The starting design is a nanobody that sits against ribosome-binding factor A from Candidatus Falkowbacteria, mainly through its CDR3 loop.

Target sequence: MSLRTEQFSKLLKRELGEYFLKEIEFPNGCFATITRINVAPDLKYGEVWLSILPEKFVPVALKTISKRIHGFEKKFFKKSSSKFIPKLIFKLDTGESEAEEVERLIAQIQDESNSIK

Starting nanobody: QVQLVESGGGLVQAGGSLRLSCAASGRSFSDYNMAWFRQAPGKEREFVAAVRWSGSTEYADSVKGRFTISRDNAKNTVFLQMNSLKPEDTAVYYCAAGGSFDPVYYEEVYDYWGQGTQVTVSS

Predicted complex (target, then binder):
């Protein structure tokens, strides 16, 4: 992961987050947030992870984002000095990522215990 | 703008096979996720299969092992090979194309839809 990729990910998350707040009107009671952005090392695509709650709003929230995302892309590229326009891939962030983190930590503790022996 | 035209539907006996095609017009076909949905009379439209711009695929549980989705970016065409057909597969089949949403099984993420092609499976 290069410094350039990390800087670009931070810029993209800030700009997209502001766009969500200002330009996208989600249904009343729907909470949609960007939890993380991962940009590929070659800057050709970026994964945008979304948390949408309650779950019943997922289809309508995705539709709402789909209708507005081209406006973001136009505004972002006018402001950006980057020569690359990454393809944005929207993904749903679920509790499974947190469970995987816990499982990884447990495995690490077991490995440390075994290595002492 | 993308226009989608399905073909290959028809009447087939149970246990038989059909191959559906979806011809896409317009530029940037290789950038789209492509999917098939189906709607039986009196039922909600349901997800059947998708092939992402990356080439990865996803299938509804009801068709796994029997149906195969594929794409030919040189010909701007998506295919659905349907084997071991059952009467329950009787429906109008729709081709769909959408933006960059990884959850491909929601019809809400698709911007362009074909007119549909009828598949009828007789017992």
């Amino acid at each position: 992961m290069s410094l350039r990729t990390e800087q670009f990910s931070k810029l993209l998350k800030r700009e997209l987050g502001e766009y969500f707040l200002k330009e996208i009107e989600f249904p009343n009671g729907c909470f949609a947030t960007i939890t993380r952005i991962n940009v590929a090392p070659d800057l050709k695509y970026g994964e945008v992870w979304l948390s949408i709650l309650p779950e019943k709003f997922v289809p309508v929230a995705l539709k709402t984002i789909s209708k507005r995302i081209h406006g973001f892309e136009k505004k972002f590229f006018k402001k950006s000095s980057s020569k690359f326009i990454p393809k944005l891939i929207f993904k749903l962030d679920t509790g499974e990522s947190e469970a995987e983190e816990v499982e990884r930590l447990i495995a690490q503790i077991q490995d440390e215990s075994n290595s002492i022996k | 703008q993308v226009q989608l035209v399905e073909s290959g539907g028809g009447l087939v006996q149970a246990g038989g096979s059909l191959r559906l095609s979806c011809a896409a017009s317009g530029r940037s076909f290789s950038d789209y996720n492509m999917a098939w949905f189906r709607q039986a009379p009196g039922k909600e439209r349901e997800f059947v299969a998708a092939v992402r711009w990356s080439g990865s695929t996803e299938y509804a549980d009801s068709v796994k092992g029997r149906f195969t989705i594929s794409r030919d970016n040189a010909k701007n065409t998506v295919f659905l090979q349907m084997n071991s057909l059952k009467p329950e597969d009787t429906a109008v089949y729709y081709c769909a194309a959408g933006g960059s949403f990884d959850p491909v099984y929601y019809e809400e993420v698709y911007d362009y839809w074909g007119q549909g092609t009828q598949v009828t499976v007789s017992s």

Residues are numbered sequentially along each chain, not by an antibody scheme. The binder's Ser100 and Asp102 form backbone hydrogen bonds with Phe90 in a target strand, while its Phe101, Tyr106, Glu108 and Val109 lie against a neighbouring helical surface. Outside CDR3, its Asp31 and Trp53 reach target Lys87. All structures and outcomes here are computed predictions, with no binding measured.

The first round pairs Phe101Val with Tyr106Val. The binder's Phe101 nestles among target Leu62, Ile65, Ser66 and Phe90, and its Tyr106 covers target Val58, Pro59 and Leu62. Is this variant worth synthesizing for tighter binding? No, it is predicted to bind far worse, and cannot be placed reliably on the target. Valines probably leave this largely hydrophobic surface underfilled, though the two effects cannot be separated.

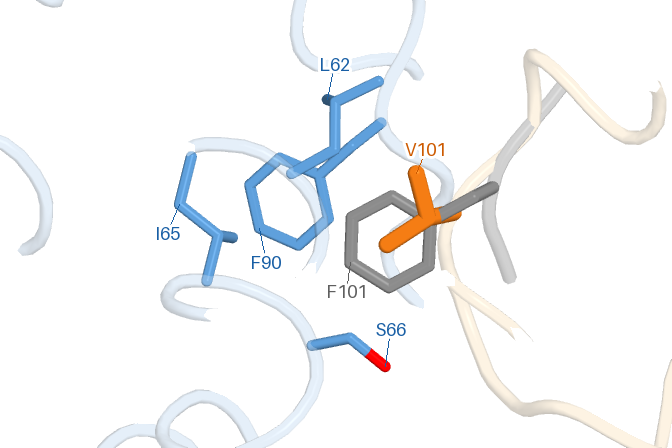
Phe101Val is shown with the old side chain in gray, the new one in orange, and target Leu62, Ile65, Ser66 and Phe90 in blue. These views use one predicted model apiece and draw its polar contacts as dashes; the discussion ignores those that don't recur across predictions.

The binder's Asp31 hydrogen-bonds through its backbone to target Lys87, and its Val109 touches target Leu62. Can Asp31Arg with Val109Ala be regarded as beneficial? No, the pair is predicted to be detrimental relative to the start. Arg31 keeps the bond, and binder Gly99 gains one to the same lysine, but the arginine brings two positive charges together. Ala109 has no lasting contact. Repulsion, lost packing or both could be responsible.

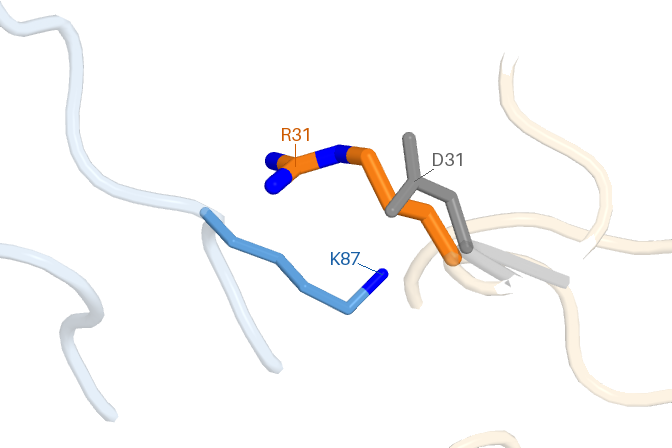
Asp31Arg is shown beside target Lys87.

The binder's Ser100 hydrogen-bonds to the backbones of target Leu88 and Phe90. Does Ser100Trp undermine what the starting design does well? No, it builds on it in the prediction, and becomes the best design so far. Trp100 keeps the Phe90 backbone bond and lies against target Ile69, His70, Glu73, Leu88 and Phe90, while binder Gly99 gains a backbone bond to target Lys87. The large indole ring plausibly fills space between helix and strand that serine leaves empty.

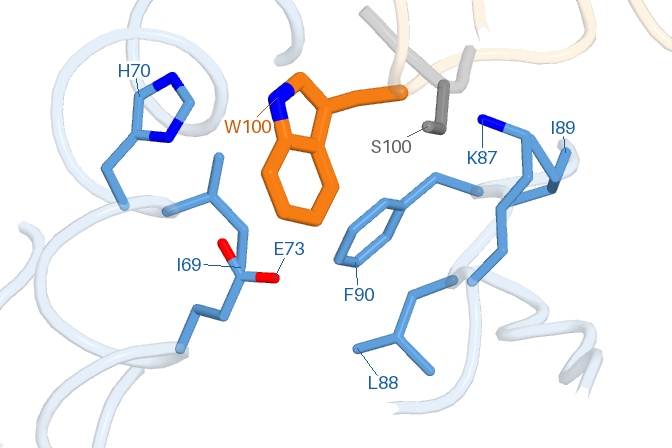
Ser100Trp is shown among target Ile69, His70, Glu73 and Lys87 through Phe90.

If you tried Trp100Tyr, replacing the ring that now spans that helix and strand, what would you anticipate? The prediction is a decline, so tryptophan stays. Tyr100 retains the backbone bond but leaves the patch to rest against target Lys87. Its smaller, more polar ring may fit the space less well.

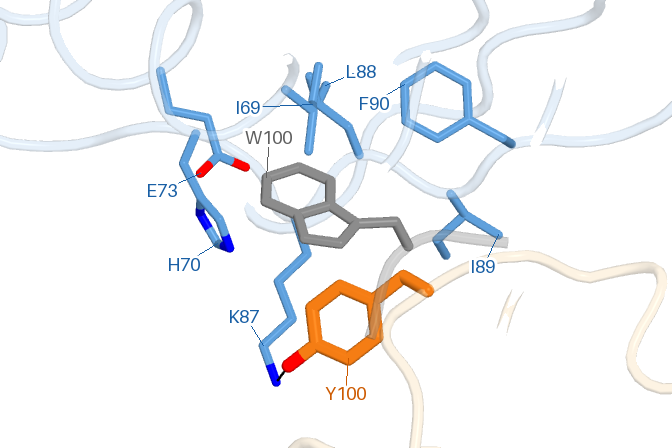
Trp100Tyr is shown with target Ile69, His70, Glu73 and Lys87 through Phe90.

The binder's Asp111 hydrogen-bonds to target Ser66. Would Asp111Thr tighten or loosen the grip? Neither, according to the prediction, and the edit is not kept. Thr111 only grazes the serine, which suggests that this hydrogen bond contributes little.

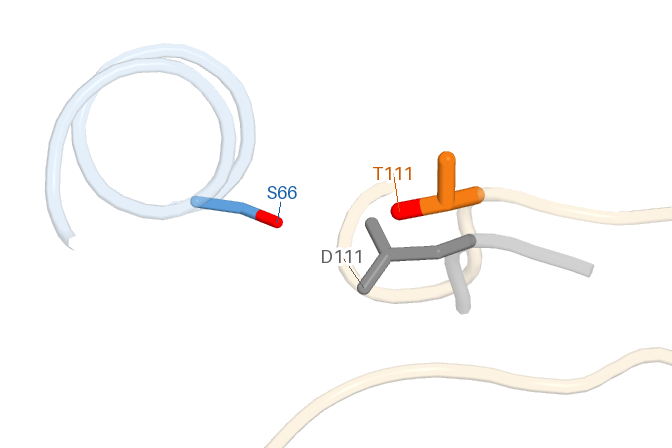
Asp111Thr is shown next to target Ser66.

Phe101Leu replaces the binder ring that sits among target Leu62, Ile65, Ser66 and Phe90. Is it worth making for tighter binding? No, it is expected to bind far worse than the best design so far. Leu101 loses Ile65 while keeping the other neighbours, and binder Pro103 picks up target Leu62. Hydrophobic character alone seems insufficient here, and the site may need phenylalanine's reach and flat face.

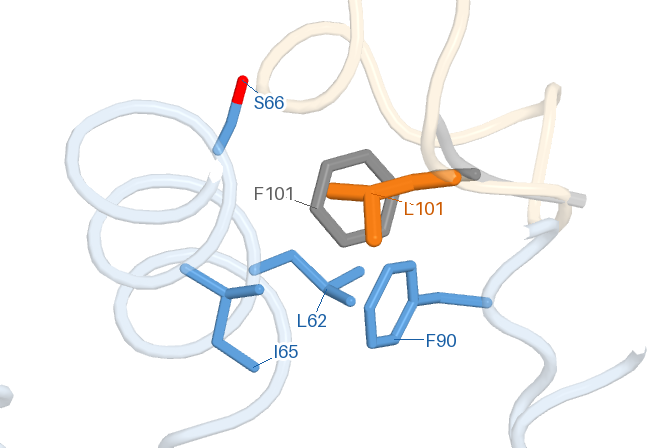
Phe101Leu is shown amid target Leu62, Ile65, Ser66 and Phe90.

The binder's Glu108 rests against target Pro59 and Lys63. Can Glu108Met be counted as helpful? No, it is predicted to be highly detrimental, and no dependable arrangement of the complex emerges. Methionine has a similar length but no charge, so an acid near the lysine may matter, although no salt bridge is modelled there.

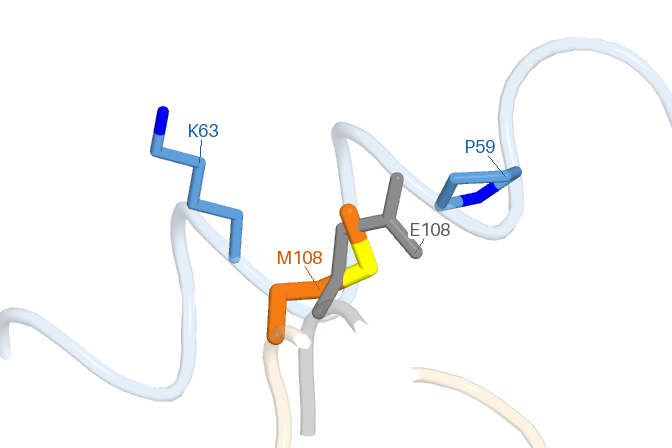
Glu108Met is shown beside target Pro59 and Lys63.

The next round combines Pro103Asp and Asp111Glu. In the best design so far, Pro103 touches target Leu92 and Asp111 bonds to target Ser66. Does the pair undermine that design? No, predicted binding improves, and both edits are carried forward. Asp103 stays against Leu92 and adds a hydrogen bond to its backbone, while the longer Glu111 meets target His70 and hydrogen-bonds to it. Either new interaction could explain the gain.

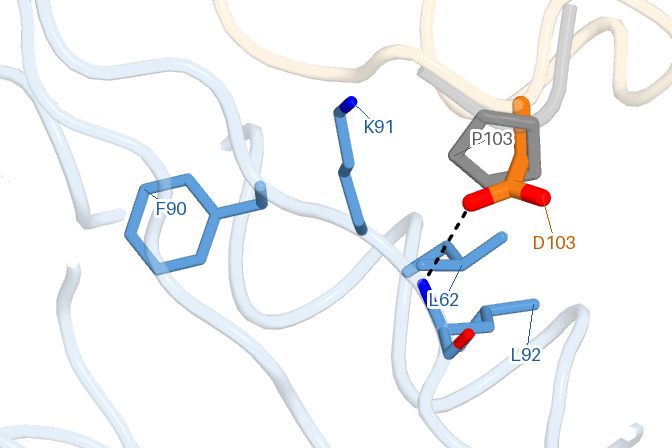
Pro103Asp is shown with target Leu62, Phe90, Lys91 and Leu92.

The binder's Trp100 still contacts target Ile69, His70, Glu73, Leu88 and Phe90. What would you expect from reverting it with Trp100Ser? A large decline is predicted. Ser100 holds only the backbone bond to Phe90, which supports the idea that the indole's packing is a major part of the interface.

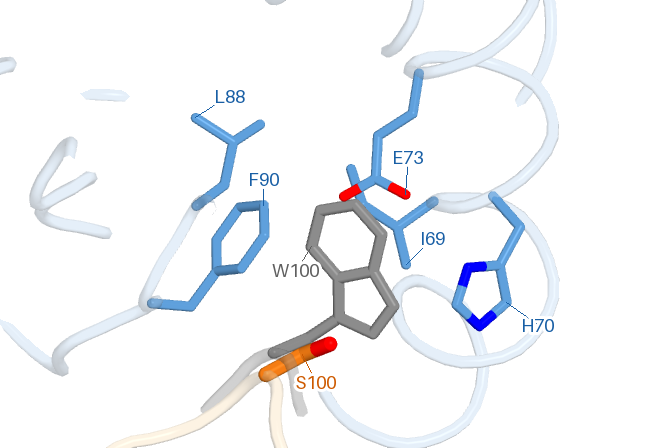
Trp100Ser is shown among target Ile69, His70, Glu73, Leu88 and Phe90.

Trp100Tyr now comes with Tyr106His, changing both that indole and the binder ring lying over target Val58, Pro59 and Leu62. Would they tighten or loosen the grip? They loosen it in the prediction. This time Tyr100 occupies most of the tryptophan's patch and hydrogen-bonds to target His70 and Glu73. However, His106 makes no consistent contact, and binder Asp103 loses its hold on target Leu92. These losses may outweigh the new bonds, though neither edit can be blamed alone.

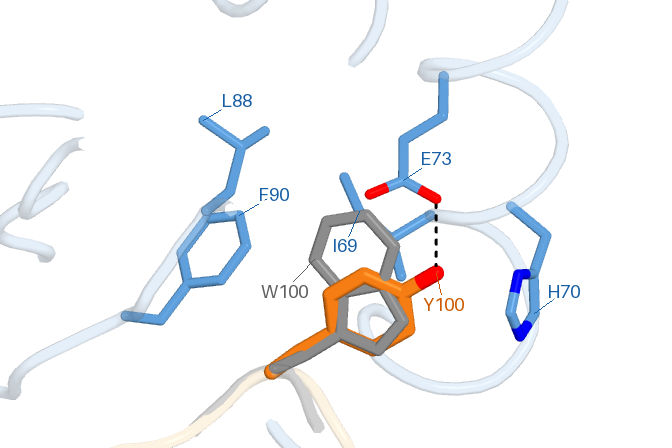
Trp100Tyr is shown with target Ile69, His70, Glu73, Leu88 and Phe90.

The binder's Gly99 bonds to target Lys87 through its backbone. Can Gly99Thr be regarded as beneficial? No, it is computed to be inconsequential, and glycine stays. Thr99 keeps that bond and adds a side-chain hydrogen bond to the lysine. Such a bond may gain little because it replaces bonds to water.

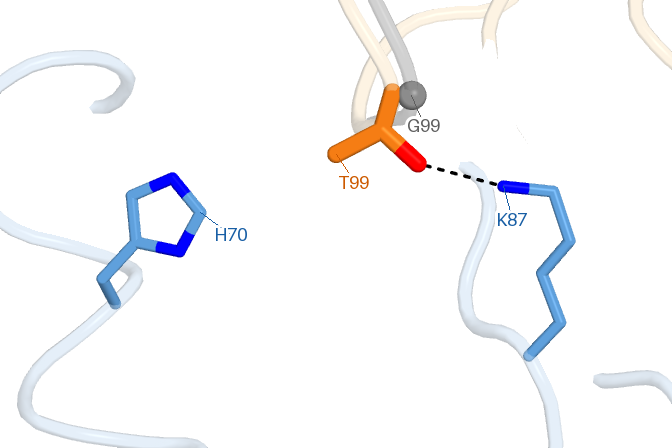
Gly99Thr is shown near target His70 and Lys87.

The binder's Asp103 touches target Leu92 and bonds to its backbone. Does Asp103Val undermine the design? No, it improves predicted binding and gives the new best design so far. Val103 gives up the hydrogen bond but remains against the leucine. A small hydrophobic group probably suits this neighbour and avoids the cost of stripping water from a charge.

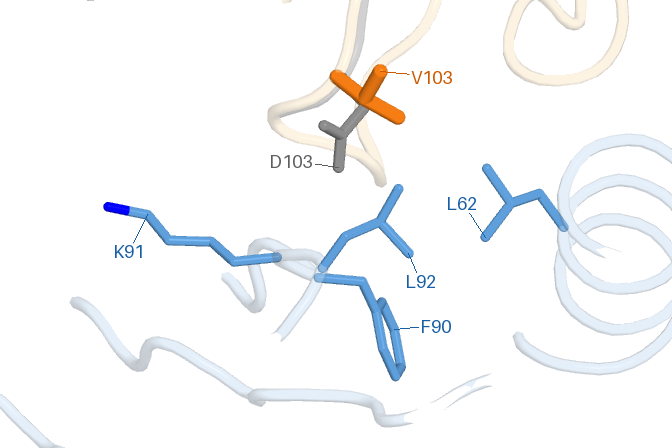
Asp103Val is shown with target Leu62, Phe90, Lys91 and Leu92.

Another round joins Trp100Tyr to Asp102Arg. The binder's Trp100 now hydrogen-bonds to target His70 within its patch, and its Asp102 pairs with the backbone of target Phe90 while touching Lys91. What outcome would you anticipate? Predicted binding declines. Tyr100 bonds to target His70 and Glu73 and the backbone pairing survives, but Arg102 puts a positive charge beside Lys91, and binder Val103 loses target Leu92. Repulsion and the smaller ring may both contribute.

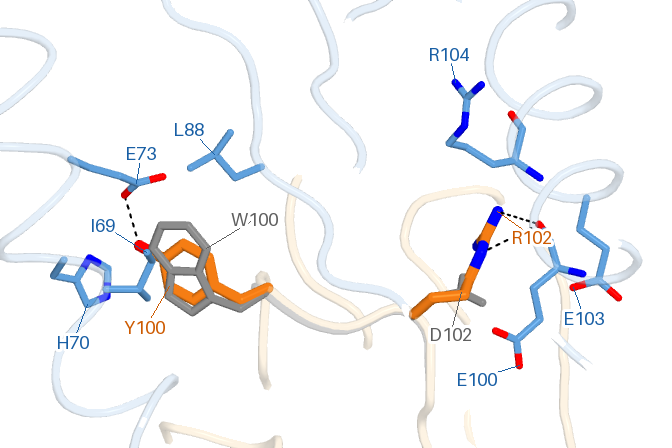
Trp100Tyr and Asp102Arg are shown with the old binder laid onto the new pose, near target residues including Ile69, His70, Glu73 and Leu88.

Would Glu108Tyr, replacing the binder's acid beside target Pro59 and Lys63, tighten or loosen the grip? It is predicted to loosen it greatly, leaving the nanobody's placement uncertain. An aromatic ring can stack on proline, but tyrosine, like methionine, removes the negative charge, which may be the common cause.

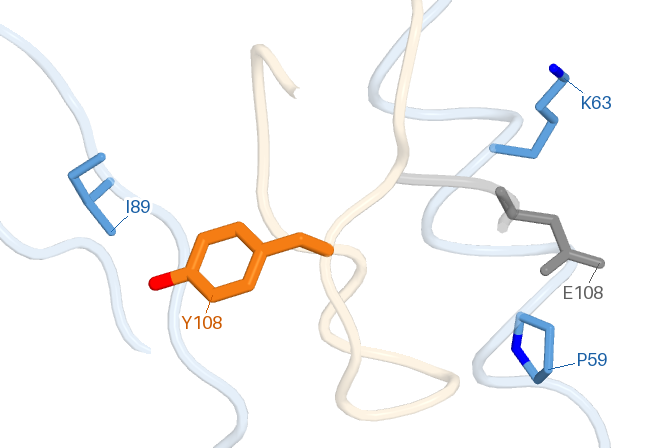
Glu108Tyr is shown laid onto the earlier design's pose, with target Pro59, Lys63 and Ile89.

Glu108Trp changes the same binder residue, while Glu111Asp shortens the side chain bonded to target His70. Is this combination worth synthesizing? No, it is expected to bind far worse. With no trustworthy pose, there are no new contacts to explain why. The result fits the other replacements of Glu108, though Glu111Asp may share responsibility.

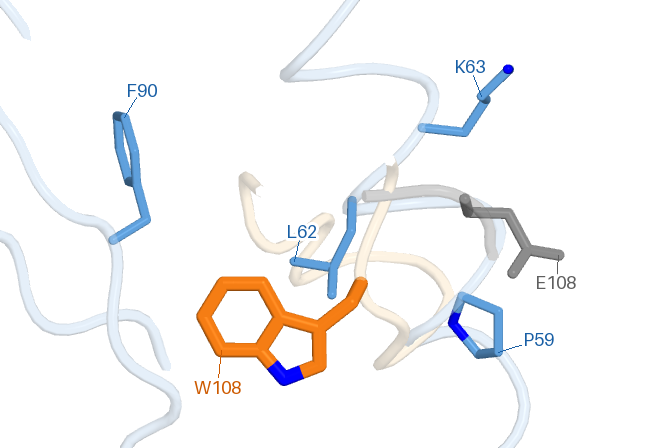
Glu108Trp is shown laid onto the earlier design's pose, with target Pro59, Leu62, Lys63 and Phe90.

The binder's Trp100 lies against target Ile69, His70, Glu73 and Phe90, and both it and binder Glu111 bond to the histidine. Can Trp100Lys with Glu111Asp be considered beneficial? No, the pair is predicted to be highly detrimental. Lys100 forms a salt bridge with Glu73 and keeps the backbone bond, but its packing shrinks to Ile69. Asp111 only brushes target Ser66, and the binder's Trp53 and Gly99 lose target Lys87. The charge pair apparently cannot repay these combined losses.

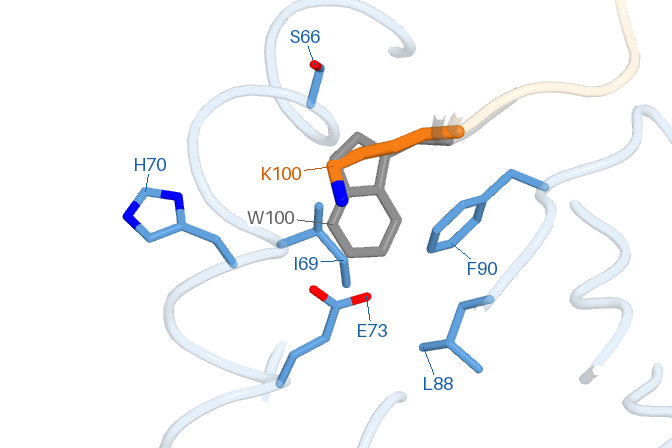
Trp100Lys is shown among target Ser66, Ile69, His70, Glu73, Leu88 and Phe90.

The best design overall carries Ser100Trp, Pro103Val (by way of aspartate) and Asp111Glu. It is predicted to bind far better than the start, with a confidently modelled interface.

Final nanobody: QVQLVESGGGLVQAGGSLRLSCAASGRSFSDYNMAWFRQAPGKEREFVAAVRWSGSTEYADSVKGRFTISRDNAKNTVFLQMNSLKPEDTAVYYCAAGGWFDVVYYEEVYEYWGQGTQVTVSS

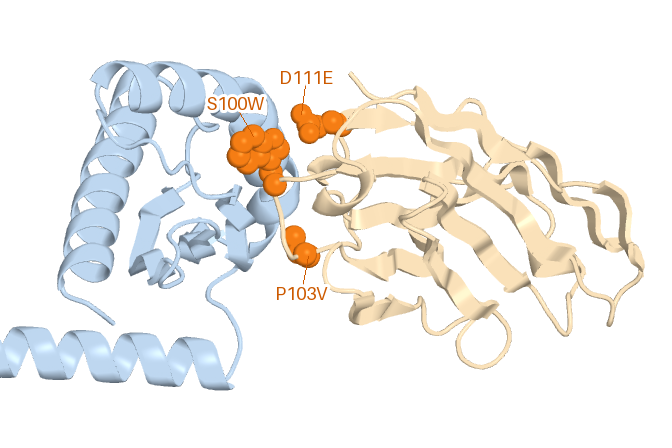
The whole final complex is shown with the target in pale blue, the binder in pale orange, and side chains that differ from the start as orange spheres.

Against this target, the predictions favor a CDR3 that pairs its backbone with target Phe90 at binder positions 100 and 102 and fills the adjoining space with large rings. They prefer tryptophan at 100, against target Ile69, His70 and Glu73, and phenylalanine at 101, reaching target Ile65. They also favor glutamate at binder position 108, near target Lys63, and a small hydrophobic valine at 103, against target Leu92. The binder's Tyr106, Val109 and Glu111 look worth keeping, though their support comes from paired edits.

The predictions argue against smaller side chains at binder positions 100 and 101, against uncharged replacements at 108 and, less certainly, against positive charges beside target Lys87 and Lys91. They give little reason to trade close packing for an extra hydrogen bond or salt bridge.